Student: The target is a HEAT repeat-containing protein from Actinomycetes: MTAAKRFERAMRLMRRHDPQSQEDGFRLLLPHAADHVGELLQAFADEHDHGLRCWLLELIGAARSPAALPLLVEQLHGDDTSLREWAARGLRLLDTKPAREHLWRARADGLIG

The starting binder is a nanobody, numbered sequentially along its chain: DVQLQESGGGSVQAGGSLTLSCTASGLFVKDYRMGWYRQAPGKERELIATIALLMPPVYKDSVQGRFIITRDNTGDNTKSTVTLQMNRLKPEDTAVYYCNTFDSPTGTDTWGQGTRVTVSS

Predicted starting complex, target first:
């Protein structure tokens, strides 16, 4: 399976409302999240379904890519509590100096627990 | 390491209700996806309900509207409890029910010991 076909299949599965299909799609991408950072960032930007946005942000965090830092910081300061916590987790996984600084400030400001 | 403590289960007649509980303990367990699986004799284990951090639960169609998963993440980051309220139980709901946690960064599942639910006609 090509990388493009893997991403397409995973997204198709995760868009279903059946929890097994969603889990199958998520687990298909998870070991390869670092290979799909650009696609994941674009999919998050384009996605409107709250649950799928959370799944995508979790995958983006699991990629541990510095390219995701701007998005993670943006969501950390957004008004959606779920996305803030997933962004915080992504920043903890990234664990670069800027990521740690943003987490420290967000915790001090009461945005995350 | 994540530790799971399951409780609940037992036998009821069709139409009855049961509540299952699962408490996960470990560092940052609130971030882990939690869910309930079940396995009937001779069948594959199937995912019936999932709940992630501050998200609406997702249900398999066969339990939608009858089962309710809730999660308590308030307070301590080291414990998270999920509850599965099972209403209008049917004989086909008879299975061993397993609590599961999934830590996506490591790809690691942790499974409960399993809790038997028997629904008689």
């Amino acid at each position: 399976m090509t990388a493009a076909k893997r991403f397409e299949r995973a997204m198709r599965l995760m868009r279903r409302h059946d929890p097994q299909s969603q889990e199958d799609g998520f687990r298909l991408l998870l070991p390869h999240a670092a290979d799909h950072v650009g696609e994941l960032l674009q999919a998050f930007a384009d996605e409107h379904d709250h649950g799928l946005r959370c799944w995508l942000l979790e995958l983006i965090g699991a990629a541990r890519s510095p390219a995701a830092l701007p998005l993670l910081v943006e969501q950390l300061h957004g008004d959606d509590t779920s996305l803030r916590e997933w962004a915080a987790r992504g920043l903890r996984l990234l664990d670069t100096k800027p990521a740690r600084e943003h987490l420290w400030r967000a915790r001090a400001d009461g945005l995350i627990g | 390491d994540v530790q799971l403590q399951e409780s609940g289960g037992g036998s009821v007649q069709a139409g009855g209700s049961l509540t299952l509980s699962c408490t996960a303990s470990g560092l940052f367990v609130k971030d882990y996806r939690m869910g309930w699986y079940r396995q009937a004799p001779g069948k594959e284990r199937e995912l019936i309900a999932t709940i992630a951090l501050l998200m609406p639960p997702v249900y398999k169609d066969s339990v939608q509207g009858r089962f309710i998963i809730t999660r308590d993440n308030t307070g301590d980051n080291t414990k998270s409890t999920v509850t599965l309220q099972m209403n209008r139980l049917k004989p086909e709901d008879t299975a061993v029910y397993y609590c599961n946690t999934f830590d996506s960064p490591t790809g690691t599942d942790t499974w409960g010991q399993g809790t038997r639910v028997t629904v008689s006609s």

Tutor: All structures and binding changes here come from a computational model judging predicted interfaces, not from measurement.

Student: What happens in the first round, when binder leucine 53 goes to phenylalanine in CDR2?

Tutor: Predicted binding is about the same. Leu53 rests against the target's Glu85 and Trp86, while the ring touches only Glu85, which binder Leu54 now also reaches. The starting design remains the parent sequence, on which the next substitution is made.

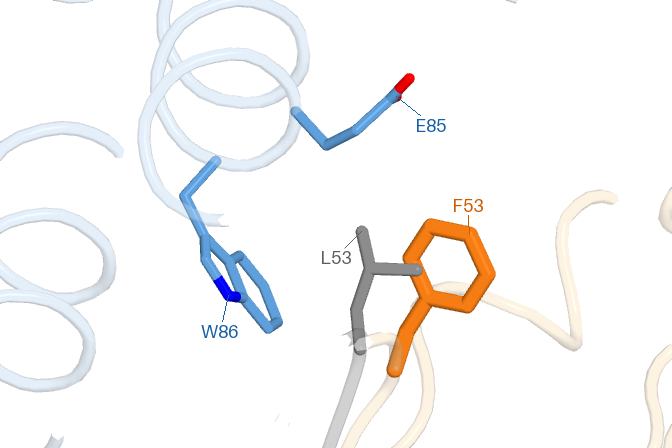
Leucine 53 to phenylalanine, with the old side chain gray, the new one orange, and target Glu85 and Trp86 blue. Here and below, any dashes link polar atoms that lie close in one sampled model; only those that persist from model to model count as bonds in the text.

Student: What about aspartate 31 to asparagine in CDR1, together with aspartate 103 to phenylalanine in CDR3?

Tutor: The pair is far less likely to bind, by the model. In the parent sequence, Asp31 forms a salt bridge with target Arg92, and Asp103 with target Arg89. The variant cannot be placed reliably. Losing both negative charges may matter, but this round cannot apportion the blame.

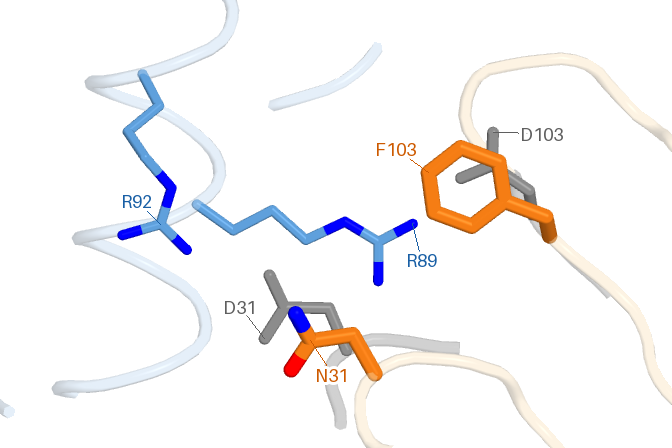
Aspartate 31 to asparagine and aspartate 103 to phenylalanine, with target Arg89 and Arg92.

Student: And aspartate 103 to leucine alone?

Tutor: It underperforms badly in silico, so the parent sequence stays. Again no dependable bound arrangement emerges. Leucine cannot pair with target Arg89 as aspartate does, and a hydrophobic group may be poorly suited to this spot.

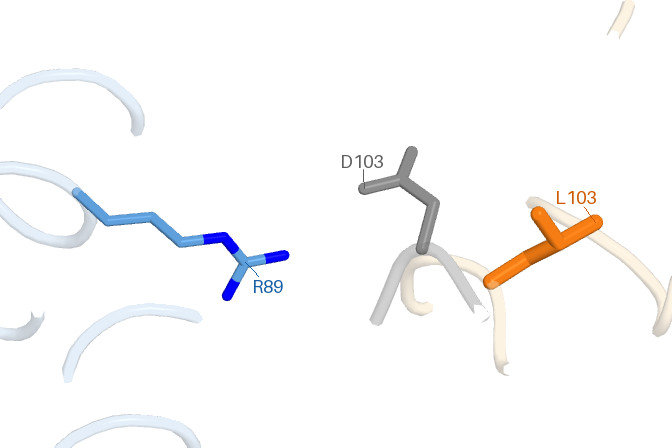
Aspartate 103 to leucine, with target Arg89.

Student: How does aspartate 31 to glutamate fare?

Tutor: It is predicted to bind more tightly and becomes the parent sequence. Asp31 lies against target Arg89 but pairs only with Arg92. Glu31 forms salt bridges with both and adds a backbone hydrogen bond to Arg89, probably because the extra methylene extends its reach. Binder Leu54 also picks up target Glu85.

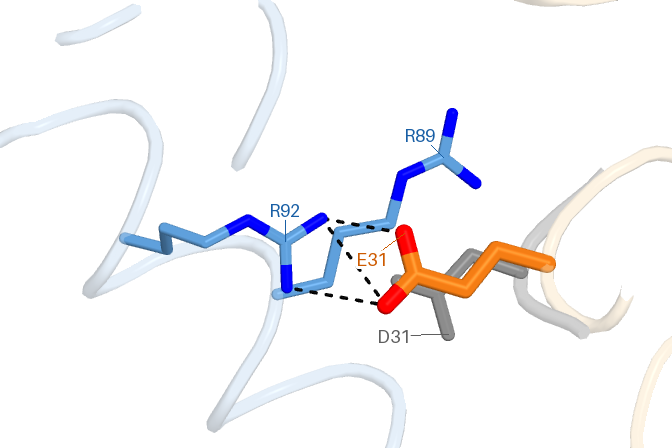
Aspartate 31 to glutamate, with target Arg89 and Arg92.

Student: What does arginine 33 to phenylalanine do in CDR1?

Tutor: Binding is predicted to be much weaker, and the substitution is dropped. Arg33 pairs with the target's Glu23 and Glu58 while lying against Phe26 and Trp55. The variant has no trustworthy placement, which suggests that a ring cannot replace the positive charge, even with aromatic neighbours.

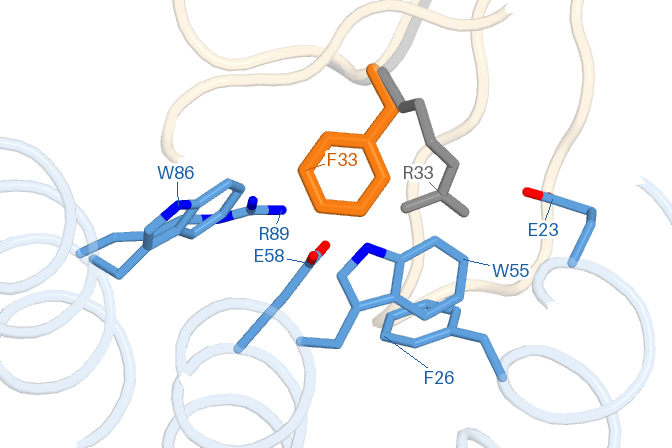
Arginine 33 to phenylalanine, laid onto the parent sequence's pose, with target Glu23, Phe26, Trp55 and Glu58.

Student: And proline 105 to valine, in CDR3?

Tutor: This outperforms the parent sequence in silico and is carried forward. Pro105 touches target Arg89 and Leu93, whereas valine keeps only Leu93. Binder Arg33 gains packing against target Glu23, and binder Asp103 loses its bridge to Arg89, so that bridge appears dispensable here. Valine may let the loop settle differently, but the contacts do not clearly explain the gain.

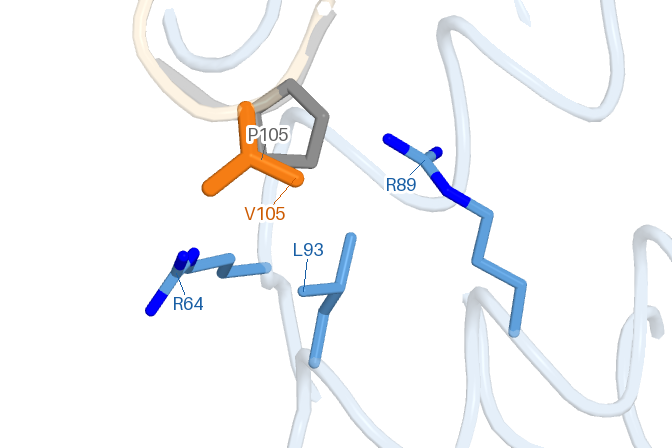
Proline 105 to valine, with target Arg64, Arg89 and Leu93.

Student: In the same loop, what comes of phenylalanine 102 to tryptophan?

Tutor: The variant is predicted to bind more weakly and is set aside. Phe102 sits against target Phe26, Arg27 and Leu30. Tryptophan trades Leu30 for target Glu23, to which it and binder Tyr37 form hydrogen bonds, while binder Arg33 loses its packing and salt bridge there. The new bonds apparently do not repay those losses.

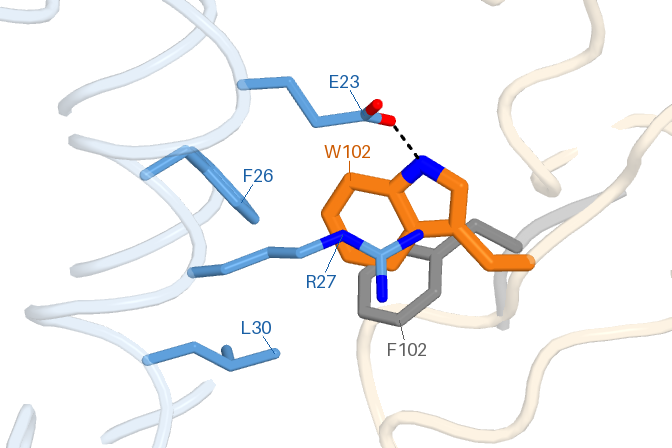
Phenylalanine 102 to tryptophan, with target Glu23, Phe26, Arg27 and Leu30.

Student: What about leucine 53 to valine?

Tutor: By the model, it is less likely to bind, so leucine stays. Leu53 leans on target Trp86, but valine only grazes Ser82, Glu85 and Trp86, and is probably too short. Binder Met55 also loses its contact with target Trp55.

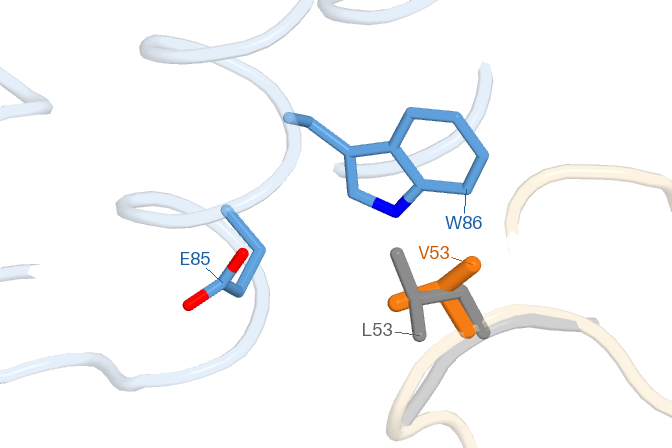
Leucine 53 to valine, with target Glu85 and Trp86.

Student: How does the round with glutamate 31 to serine go?

Tutor: Serine underperforms in silico and is not kept. Small and uncharged, it merely brushes target Trp86 and Arg89, giving up the salt bridges to Arg89 and Arg92. Binder Phe28 also comes away from Arg92.

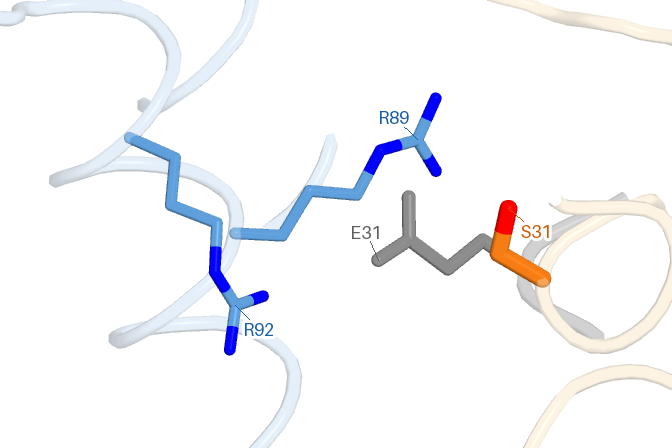
Glutamate 31 to serine, with target Arg89 and Arg92.

Student: And glutamate 31 to tryptophan?

Tutor: It comes out about level in silico, and the parent sequence keeps glutamate. Both bridges and binder Phe28's contact vanish again, but the indole lies against target Glu85, Trp86 and Arg89. Broad packing may compensate for the missing charge in a way serine cannot.

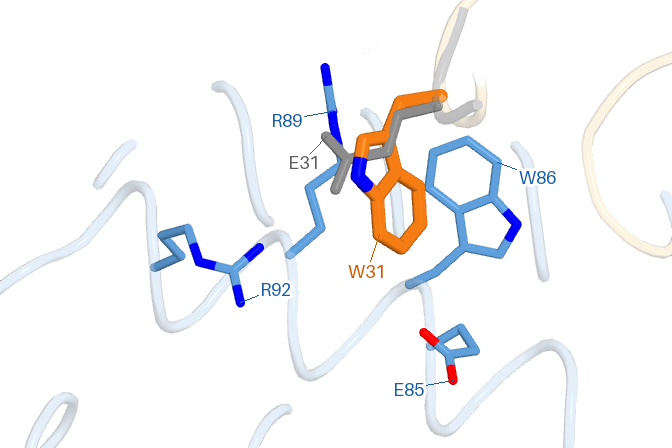
Glutamate 31 to tryptophan, with target Glu85, Trp86, Arg89 and Arg92.

Student: What follows from serine 104 to isoleucine in CDR3?

Tutor: It is predicted to bind far more weakly and is discarded. Ser104 touches target Phe26 and Leu30 and hydrogen-bonds to Glu58 and Arg89. Isoleucine touches all four but makes neither bond, likely leaving charged groups against a greasy side chain. Binder Asp103 regains its bridge to Arg89 without rescuing the design.

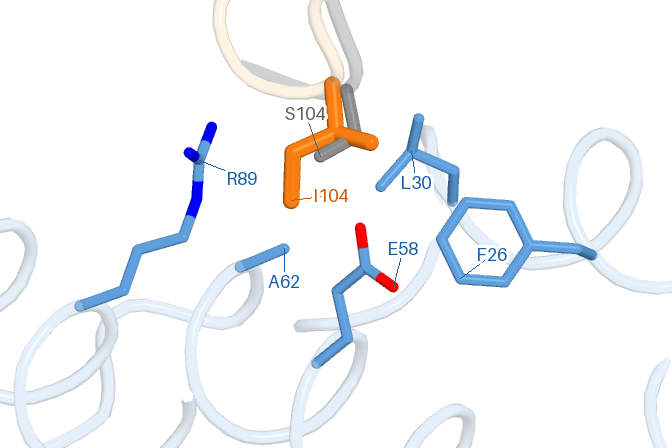
Serine 104 to isoleucine, with target Phe26, Leu30, Glu58 and Arg89.

Student: And asparagine 100 to glutamine, also in CDR3?

Tutor: Modelled binding is essentially unchanged, and the parent sequence stands. Either amide only skims target Arg27, so the extra length seems to offer little.

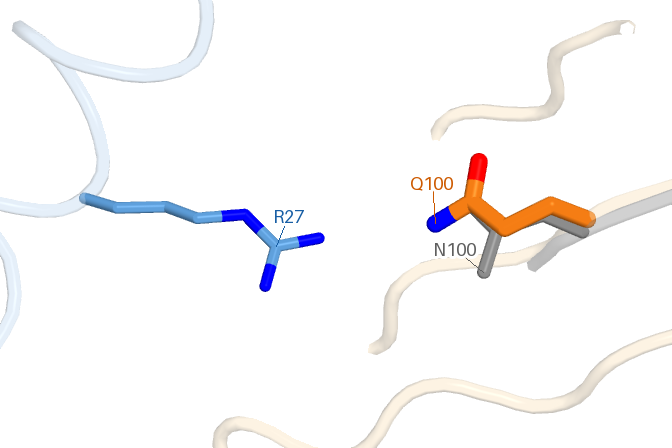
Asparagine 100 to glutamine, with target Arg27.

Student: What does phenylalanine 102 to glutamate do?

Tutor: The model makes it far less likely to bind, so phenylalanine stays. No credible complex emerges. Although target Arg27 offers a positive charge nearby, a carboxylate presumably cannot replace the ring's packing against Phe26, Arg27 and Leu30.

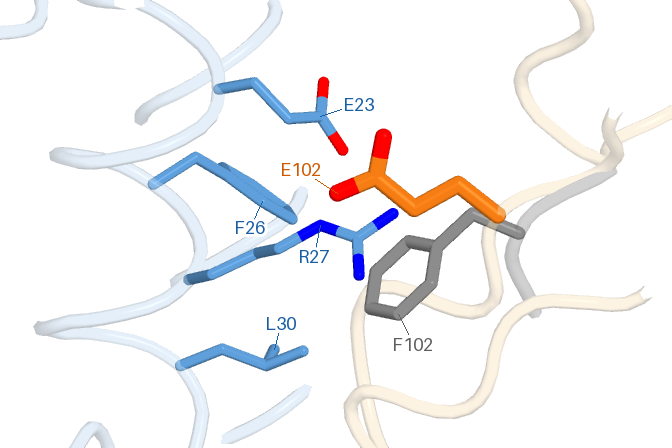
Phenylalanine 102 to glutamate, laid onto the parent sequence's pose, with target Glu23, Phe26, Arg27 and Leu30.

Student: How about alanine 52 to asparagine with leucine 53 to phenylalanine, both in CDR2?

Tutor: This variant is predicted to bind more tightly, and both substitutions enter the parent sequence. Ala52 has no lasting contact, whereas Asn52 hydrogen-bonds to target Glu23. Phe53 covers target Glu85 as well as Trp86, though binder Leu54 loses its backbone bond to target Ser82. Phe53 alone is neutral in the first round, which hints at Asn52 or the combination, but that comparison uses a different parent sequence.

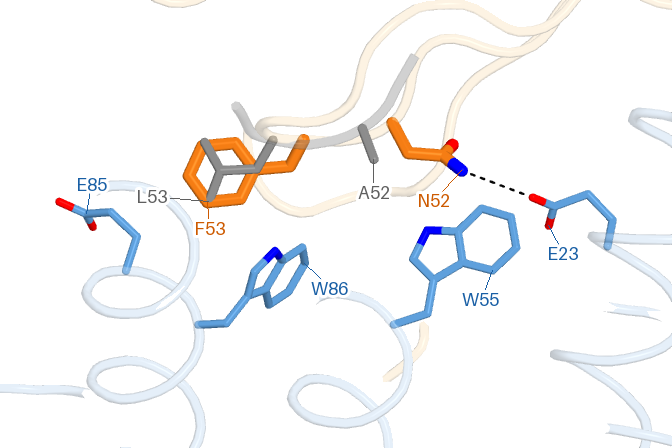
Alanine 52 to asparagine and leucine 53 to phenylalanine, with target Glu23, Trp55, Glu85 and Trp86.

Student: And threonine 50 to leucine, in that same loop?

Tutor: It is about as likely to bind, by the model, and is not adopted. Threonine hardly reaches target Pro19 and Glu23, while leucine presses against both and Trp55. Covering a charged group may offset the added packing.

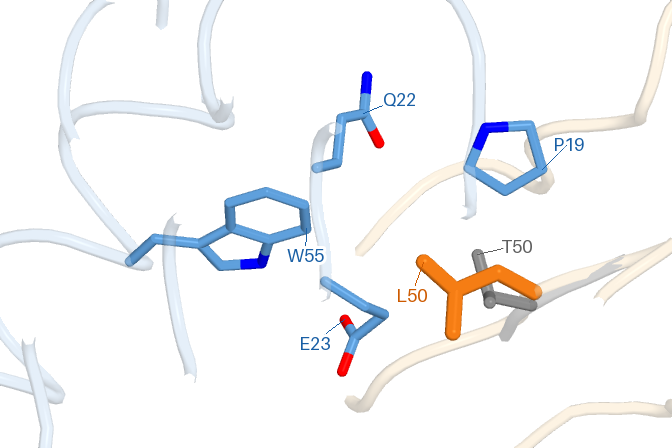
Threonine 50 to leucine, with target Pro19, Gln22, Glu23 and Trp55.

Student: What happens with glutamate 31 to tyrosine plus leucine 54 to histidine?

Tutor: Together they underperform in silico, and neither is kept. Tyr31 stays against target Arg89 but lacks both salt bridges. In CDR2, His54 gains a backbone bond to target Ser82 and gives up Glu85. Binder Asn52 moves from target Glu23 to Glu58 and Trp86, and binder Phe28 leaves target Arg92. Either substitution could be responsible.

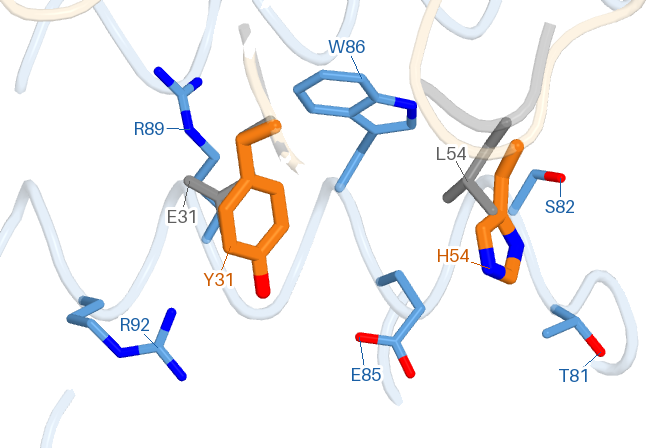
Glutamate 31 to tyrosine and leucine 54 to histidine, with target Ser82, Glu85, Trp86, Arg89 and Arg92.

Student: And phenylalanine 28 to glycine in CDR1?

Tutor: Weaker binding is predicted, so the parent sequence holds. The ring rests on target Arg92, and glycine makes no stable contact. Binder Glu31 and Phe53 also lose some packing, and Asn52 its bond to target Glu23, perhaps because a more flexible loop unsettles its neighbours.

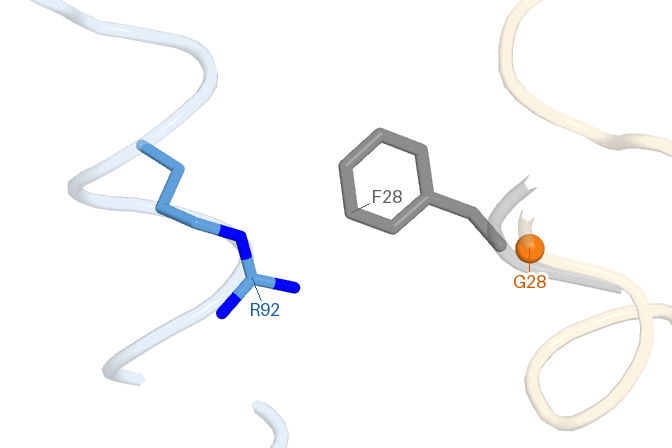
Phenylalanine 28 to glycine, with target Arg92.

Student: Which design is best overall?

Tutor: The one carrying Glu31, Asn52, Phe53 and Val105, which is predicted to bind far more tightly than the starting nanobody: DVQLQESGGGSVQAGGSLTLSCTASGLFVKEYRMGWYRQAPGKERELIATINFLMPPVYKDSVQGRFIITRDNTGDNTKSTVTLQMNRLKPEDTAVYYCNTFDSVTGTDTWGQGTRVTVSS

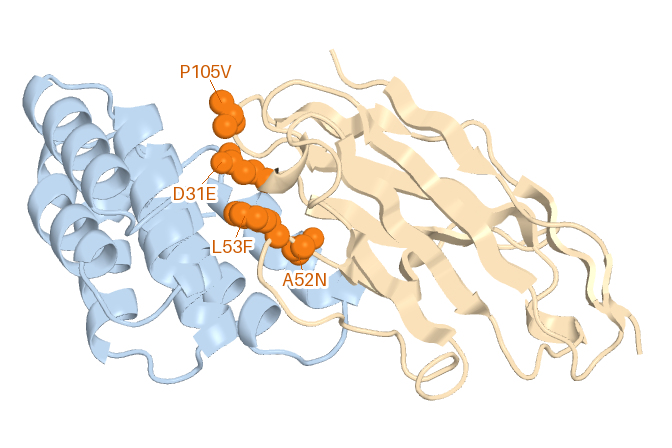
The final complex, with the target pale blue, the binder pale orange, and side chains that differ from the start as orange spheres.

Student: So what does this target want from a binder?

Tutor: The predictions favor complementary charges: binder Arg33 between target Glu23 and Glu58, and binder Glu31 reaching target Arg89 and Arg92, although tryptophan at 31 does about as well. Binder Asp109 also pairs with target Arg27, but no round tests it. At binder position 104 they favor a small hydrogen-bonding serine, and at 103 aspartate, even though its salt bridge does not persist.

For packing, they favor binder Phe102 against target Arg27 and Leu30, Phe28 against target Arg92, and Val105 against target Leu93. Binder position 53 does best with enough bulk to reach target Trp86, as in Phe53 paired with a polar Asn52.

They argue against hydrophobic replacements at binder positions 33, 103 and 104, shrinking 28, 31 or 53, and either an acid or a larger ring at 102. Extra contact alone, as at position 50, need not improve predicted binding.